# An antibody Fv against an archaeal PRC-barrel protein

This site mixes exposed nonpolar side chains with charged ones, so a binder has to cover greasy surface without leaving nearby charges and backbone groups buried and unpaired. The target is a PRC-barrel domain-containing protein from Candidatus Woesearchaeota.

Target sequence: MKNISETYDMKVFTDQGAYFGDVNEAMVTATKVTGWRIKATRGSYLTRVIQNAKGVIVPHQLVQSIGDIMIINKAAVPSTREDDGQEQVDMTEHPSED

Starting Fv: VH: QVQLVQSGAEVKKPGSSVKVSCKASGYTFTSYYMNWVRQAPGQGLEWIGQIDPYNGKTNYNAKFQGRVTITVDKSTTTAYMELSSLRSEDTAVYFCAGRAKYIDGEKPEYWGQGTTVTVSS VL: DIQMTQSPSSLSASVGDRVTITCKASQDILPFLAWYQQKPGKAPKFLIYYALFRAWGVPDRFSGSGSGTDFTLTISSLQPEDFATYFCQQLRYSPHTFGQGTKLEIK

Co-folded model of the target and the binder:
């Protein structure tokens, strides 16, 4: 069990081991955590794919575990192709960046 | 202010082609997928396909594969959908819709006003 | 292709009623579901993303729930402007299929 304050700046990895970003904030209703905003950080996937964005929202249903790190389902990764039966884009794809 | 402004209504004969345009403004064109969706009179919504304006990569509904071509012009921030070999069943309102590649809590989706395409002999 | 089945196809309700519309996917789509409202002659209006998040400017009376294959849109207290047709759309796999629609009419 983790307090929400213990999740700030927690490193986030996909279930394939790719470093995605760090937790910026939890998103809540009166009754539950609904999602997580994950910020781009040095060396993370998000730094390579988002520009001028606040970070991305990962719905809580796609978080697999929260411990010393957070593990997310690879399907939570922003994708440029979900077509032809593919679930998501390869994490090693090189998007436009600095 | 975000706008997606589509070209005007078209009346076409069976066997011909139609090309609908969608001019985007007020947002970063390459940060959103551009989708095309149609709606036959009195019917539901049907997804046609999408294009990534950054790299031009397309993904089509197999129902339209071989008859549809989706393109973009980055310099005018305009998307196009061309449907060939038209049939009466292609009579519909055609919508463009921009969907954010990254969901960040801002508005993730914008829709054009629709373009009526009528196919009749 | 993933088939999206909405229930009911139509319903009648009064202002102030609580309304529930369901959407069932033929296979697991995780939370990758959106809800739309459409009035005659207009483009669809985006309501809900990731099954449960309200889009900007959507009133609090609209809420979404569900994951996997079973999803629900709820309007907690119907207003006159809410009489419309509602669609779900799955966004996990191409083609990004819509449900057939649910027409909500004034009783």
């Amino acid at each position: 069990m983790k307090n929400i304050s213990e999740t700030y700046d927690m490193k986030v990895f996909t279930d394939q081991g790719a470093y995605f970003g760090d937790v910026n904030e939890a998103m809540v209703t009166a009754t539950k955590v609904t999602g997580w905003r994950i910020k781009a950080t040095r060396g993370s996937y998000l730094t390579r794919v988002i520009q001028n964005a606040k970070g991305v929202i990962v719905p809580h249903q796609l978080v697999q575990s929260i411990g010393d790190i957070m593990i997310i389902n690879k399907a939570a990764v922003p994708s440029t192709r979900e077509d032809d039966g593919q679930e998501q884009v390869d994490m090693t794809e090189h998007p436009s960046e600095d | 202010q975000v706008q997606l402004v589509q070209s005007g209504a078209e009346v076409k004969k069976p066997g011909s082609s139609v090309k609908v345009s969608c001019k985007a403004s007020g947002y970063t064109f390459t940060s959103y997928y551009m989708n095309w969706v149609r709606q036959a009179p009195g019917q539901g919504l049907e997804w046609i396909g999408q294009i990534d304006p950054y790299n031009g990569k397309t993904n089509y509904n197999a129902k339209f594969q071989g008859r549809v071509t989706i393109t973009v012009d980055k310099s005018t921030t305009t998307a196009y959908m061309e449907l060939s070999s038209l049939r009466s069943e292609d009579t519909a309102v055609y919508f463009c819709a921009g969907r954010a590649k990254y969901i960040d809590g801002e508005k993730p989706e914008y829709w054009g006003q629709g373009t009526t395409v009528t196919v009749s002999s | 292709d993933i088939q999206m089945t909405q229930s009911p196809s139509s319903l009648s309700a009064s202002v102030g009623d609580r309304v529930t519309i369901t959407c069932k996917a033929s296979q697991d789509i995780l939370p990758f579901l959106a809800w739309y409202q459409q009035k005659p002659g207009k483009a669809p209006k985006f309501l809900i993303y990731y099954a449960l998040f309200r889009a900007w400017g959507v009133p609090d009376r609209f809420s979404g729930s569900g994951s996997g294959t079973d999803f629900t849109l709820t309007i907690s207290s119907l207003q006159p402007e809410d009489f419309a047709t509602y669609f779900c759309q799955q966004l996990r796999y191409s083609p990004h299929t819509f449900g057939q629609g649910t027409k909500l009419e004034i009783k």

Numbering is sequential along each chain, not by an antibody scheme. All structures are models, and each outcome describes a predicted shift in binding that nobody has measured.

At the start, heavy-chain CDR-H3 lies along the target strand containing I57, while the light chain covers the target's M27, T34, P59 and L62.

## 1. Heavy-chain I103Y

The calculation is indifferent to heavy-chain I103Y. Either residue at this CDR-H3 position makes a backbone-to-backbone hydrogen bond with target I57, which may explain the tolerance. The Fv moves somewhat, and heavy-chain Y102 loses target V49. The starting design stays.

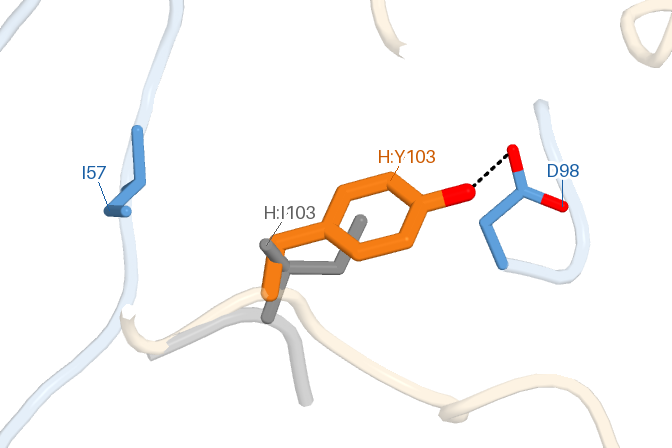
Heavy-chain I103Y near target I57 and D98, with the old side chain gray, the new one orange and target residues blue. Dashes in these pictures mark polar contacts in a single prediction; the description keeps to bonds found in a majority of the models.

## 2. Heavy-chain Y54F, light-chain L30N/F53L/H96R

Heavy-chain Y54F with light-chain L30N/F53L/H96R is strongly disfavored by the calculation. In CDR-L2, F53 covers target M27, T34, I57 and P59, whereas leucine only grazes the first three. N30 gives up target L62, positions 54 and 96 stay marginal, and the Fv is displaced. Lost nonpolar burial is a plausible cause, though no single mutation can be blamed.

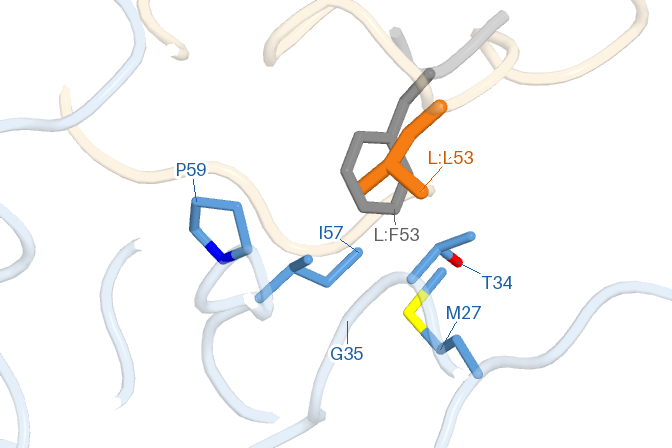
Light-chain F53L with target M27, T34, I57 and P59.

## 3. Light-chain L30H

Light-chain L30H makes no appreciable difference. This CDR-L1 side chain trades target L62 for Q61, and heavy-chain Y33 picks up target P78. The new contacts may offset the lost one, and the mutant is not kept.

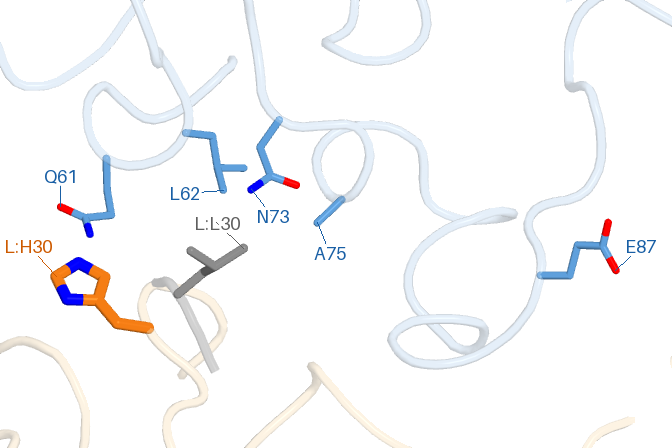
Light-chain L30H near target Q61 and L62.

## 4. Light-chain P31A

The calculation disfavors light-chain P31A. Proline in CDR-L1 rests against target Q61 and L62, while alanine meets P59 and Q61. The Fv resettles, bringing heavy-chain I103 against target I57. Proline probably helps both by covering L62 and by stiffening its loop.

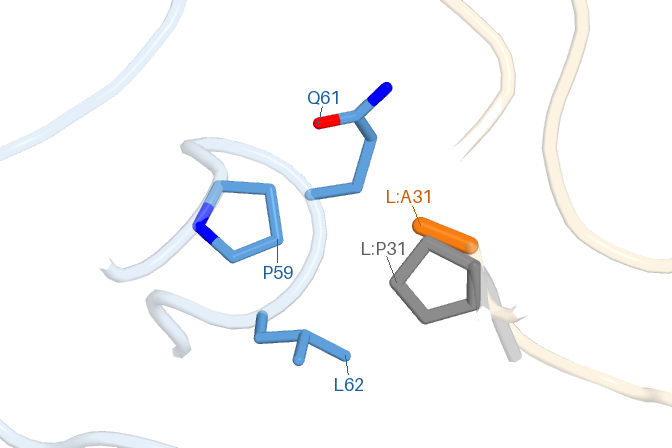
Light-chain P31A with target P59, Q61 and L62.

## 5. Heavy-chain D104T

Heavy-chain D104T is favored by the calculation and becomes the best design so far. The CDR-H3 backbone keeps its hydrogen bond to target R37, and threonine adds contact with target G55. Despite the nearby arginine, a negative charge appears unnecessary here, and a neutral side chain may be cheaper to bury.

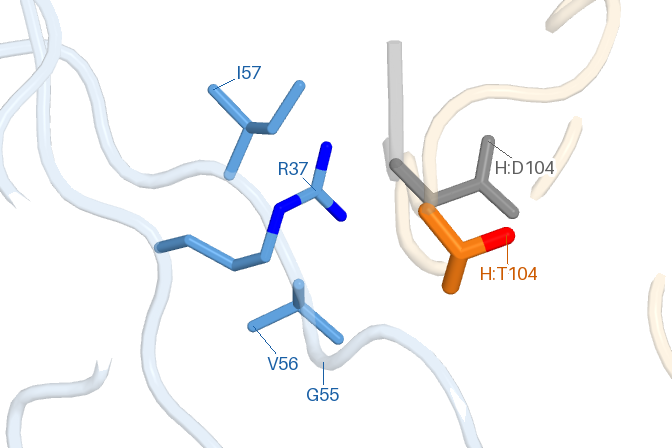
Heavy-chain D104T with target R37, G55 and I57.

## 6. Heavy-chain N55K, light-chain L52Y

Heavy-chain N55K with light-chain L52Y scores level with the best design so far and is set aside. In CDR-H2, lysine reaches target E93 where asparagine has no steady partner. In CDR-L2, tyrosine extends leucine's contact with target T34 to T29 and K32. The extra contact brings no net predicted gain.

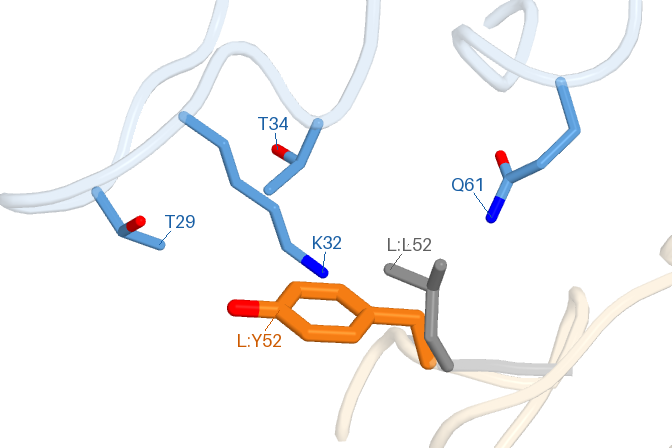
Light-chain L52Y with target T29, K32 and T34.

## 7. Light-chain Y50T

Light-chain Y50T is disfavored by the calculation. The CDR-L2 tyrosine spans target I57 and P59, but threonine reaches only P59, and neighboring light-chain F53 loses target M27 and I57. New heavy-chain contacts with target A53 and S96 do not compensate. The two rings seem to work together on this patch.

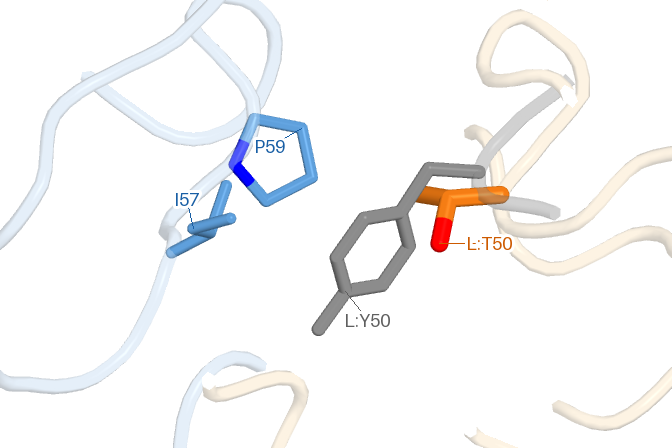
Light-chain Y50T with target I57 and P59.

## 8. Heavy-chain Y33K

The prediction is essentially unchanged by heavy-chain Y33K, so tyrosine stays. This CDR-H1 position exchanges ring contact with target P78 for a salt bridge to E82. An exposed ion pair competes with water and may be worth no more than the packing it replaces.

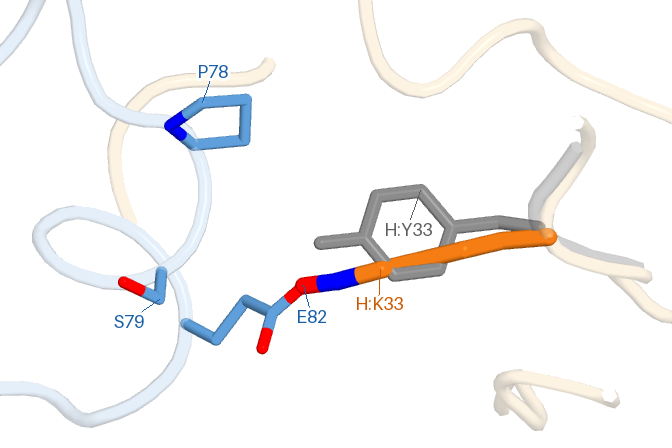
Heavy-chain Y33K with target P78 and E82.

## 9. Heavy-chain Q50H, light-chain Y93H

The calculation neither favors nor disfavors heavy-chain Q50H with light-chain Y93H, and neither is retained. In CDR-H2, histidine preserves glutamine's hydrogen bond to target E82 and also lies against it. In CDR-L3, tyrosine skims target R81 and D84, and histidine only D84. The chemistry changes little.

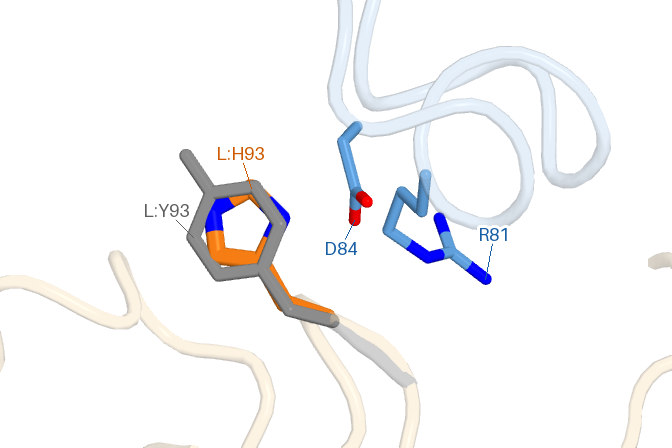
Light-chain Y93H near target R81 and D84.

## 10. Light-chain F32L/L52E

The calculation favors light-chain F32L/L52E, now the best design so far. Where leucine simply touches target T34, E52 hydrogen-bonds to it and forms a salt bridge with K32. In CDR-L1, the smaller L32 keeps target R81 but releases L62 and A75.

Light-chain framework residues G66 and S67 gain hydrogen bonds to target Q61, while light-chain F53 loses target M27 and heavy-chain Y102 loses packing against target Y45. The new polar pairings could explain the gain, but neither mutation is tested alone.

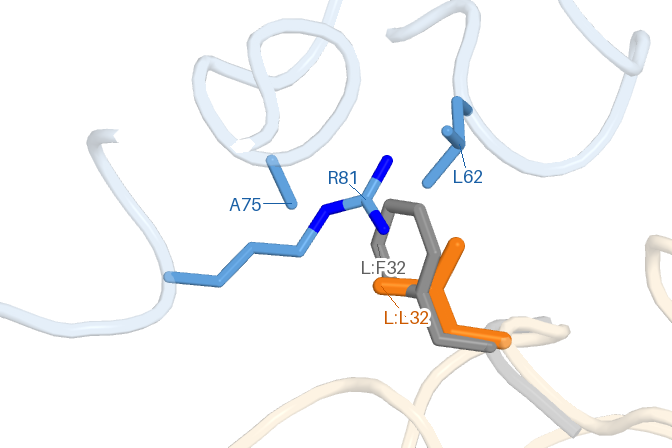
Light-chain F32L with target L62, A75 and R81.

## 11. Heavy-chain Y102F

Heavy-chain Y102F comes out about even and is not adopted here. The CDR-H3 tyrosine hydrogen-bonds to target Y45 and sits among V49, I50, V56 and P78. Phenylalanine gives up that bond and I50, but adds nonpolar contact with F20, Y45 and V77. The hydroxyl looks dispensable in this pocket.

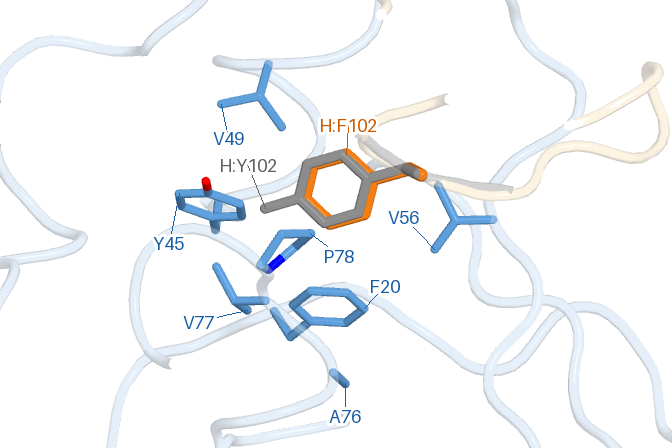
Heavy-chain Y102F with target F20, Y45, V49, V56 and P78.

## 12. Heavy-chain Y102L, light-chain L32F/F53V/Y93N

Heavy-chain Y102L with light-chain L32F/F53V/Y93N is disfavored by the calculation. L102 keeps target V56 and P78 and finds V89, but leaves Y45, V49 and I50. V53 holds only target T34, losing I57 and P59. As the Fv shifts, the restored F32 regains target L62 and A75, and N93 hydrogen-bonds to target E93. Shrinking the aromatics at 102 and 53 probably outweighs these gains.

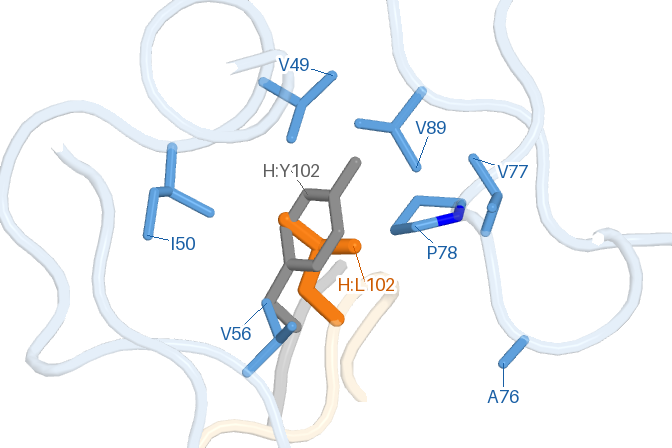
Heavy-chain Y102L with target V49, I50, V56, P78 and V89.

## 13. Heavy-chain Y54L

Heavy-chain Y54L leaves the prediction where it is, and is not carried forward. The CDR-H2 tyrosine leans on target H94, whereas leucine has no lasting contact. This interaction with the target's probably flexible tail seems to contribute little.

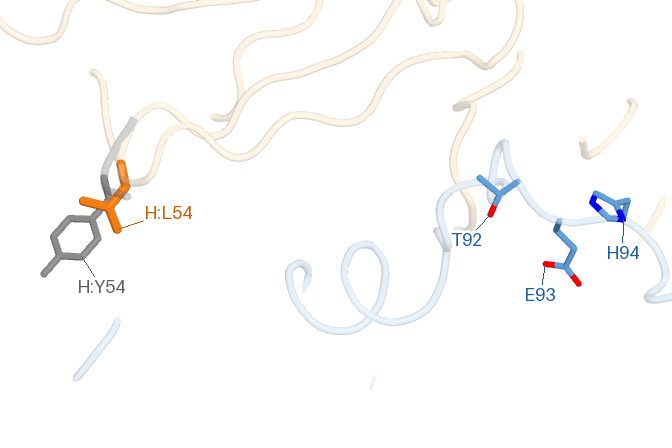
Heavy-chain Y54L near target T92, E93 and H94.

## 14. Heavy-chain Y54S/Y102G

The calculation heavily disfavors heavy-chain Y54S/Y102G. Glycine empties the pocket, only brushing target V56 and P78, and serine loses target H94. The Fv slips, and light-chain G66 loses its bond to target Q61. Since Y54L sheds H94 without penalty, Y102G is the likelier cause, through lost burial and perhaps a looser loop.

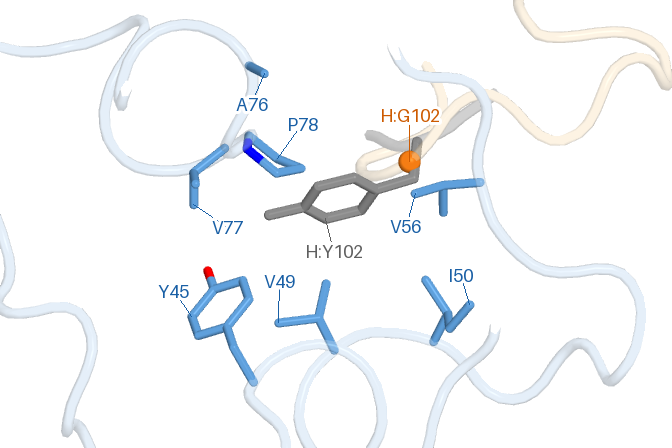
Heavy-chain Y102G with target Y45, V49, I50, V56 and P78.

## 15. Heavy-chain K101L/Y102F/I103Y, light-chain Y93S

Heavy-chain K101L/Y102F/I103Y with light-chain Y93S is favored by the calculation and becomes the best design so far. In CDR-H3, K101 hardly reaches target P78, while leucine lies against both P78 and R81. F102 contacts target Y45, L46, V49, I50, V56 and P78. Y103 keeps the backbone bond to target I57 but not isoleucine's packing, and S93 has no steady partner.

The Fv adjusts, with heavy-chain T30 and Y33 gaining hydrogen bonds to target R81 and T80, respectively. Y102F and I103Y are each neutral alone in earlier backgrounds, which suggests a role for K101L, perhaps by removing a positive charge near R81. The mutations may also cooperate.

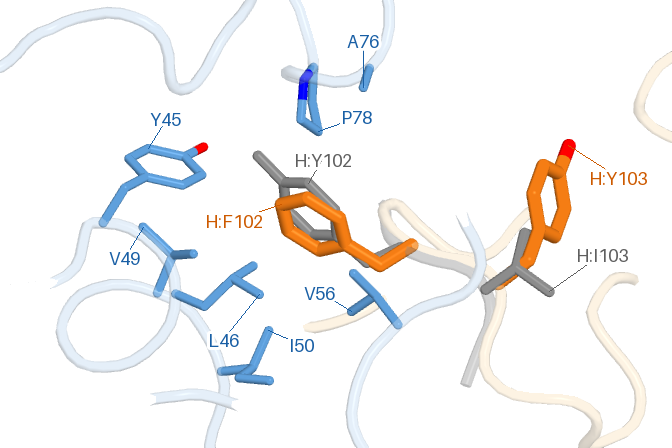
Heavy-chain Y102F/I103Y with target Y45, L46, V49, I50, V56 and P78.

## 16. Heavy-chain L101T/E106D, light-chain E52N/F53I

Heavy-chain L101T/E106D with light-chain E52N/F53I is sharply disfavored by the calculation. The Fv docks in a different orientation. N52 and I53 lose all steady contact, including the salt bridge to target K32. T101 leaves target P78 and R81 for K54, and position 106 remains peripheral. With the whole interface rearranged, individual effects cannot be separated.

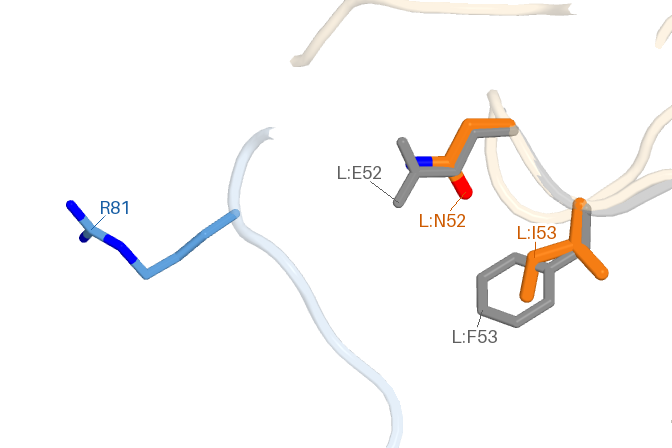
Light-chain E52N/F53I with target R81, the old binder overlaid on the new pose.

## The final design

Mutant 15 is the best overall, carrying heavy-chain K101L/Y102F/I103Y/D104T and light-chain F32L/L52E/Y93S. Its interface is modelled with confidence, and the calculation greatly favors it over the start.

Final Fv: VH: QVQLVQSGAEVKKPGSSVKVSCKASGYTFTSYYMNWVRQAPGQGLEWIGQIDPYNGKTNYNAKFQGRVTITVDKSTTTAYMELSSLRSEDTAVYFCAGRALFYTGEKPEYWGQGTTVTVSS VL: DIQMTQSPSSLSASVGDRVTITCKASQDILPLLAWYQQKPGKAPKFLIYYAEFRAWGVPDRFSGSGSGTDFTLTISSLQPEDFATYFCQQLRSSPHTFGQGTKLEIK

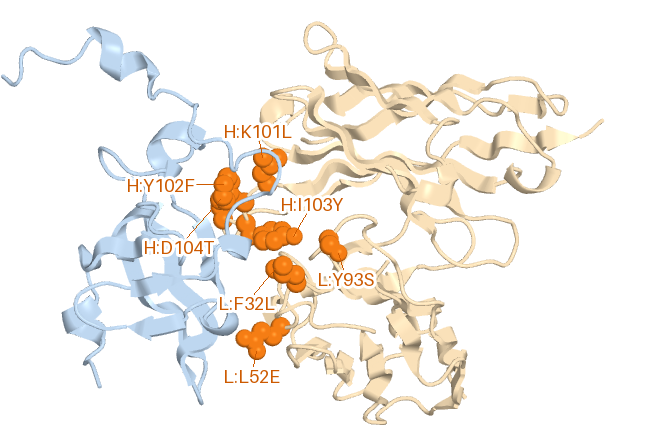
The final complex, with the target pale blue, the binder pale orange and side chains that differ from the start as orange spheres.

## What this target wants

The predictions favor aromatic rings on two nonpolar patches. Heavy-chain 102, as phenylalanine or tyrosine, fills the pocket around target Y45, V49, V56 and P78. Light-chain Y50 and F53 cover the surface around target I57 and P59, with light-chain P31 nearby against target L62.

Heavy-chain 103 and 104 bond through their backbones to target I57 and R37. Isoleucine and tyrosine both suit 103, and threonine is preferred to aspartate at 104. Favored combinations also place light-chain E52 by target K32 and T34, and heavy-chain L101 by target P78 and R81.

The predictions argue against replacing light-chain P31 with alanine or shrinking the key rings, since every mutant with a nonaromatic residue at heavy-chain 102 or light-chain 50 or 53 is disfavored. Adding contacts to the target's acidic tail shows no predicted benefit.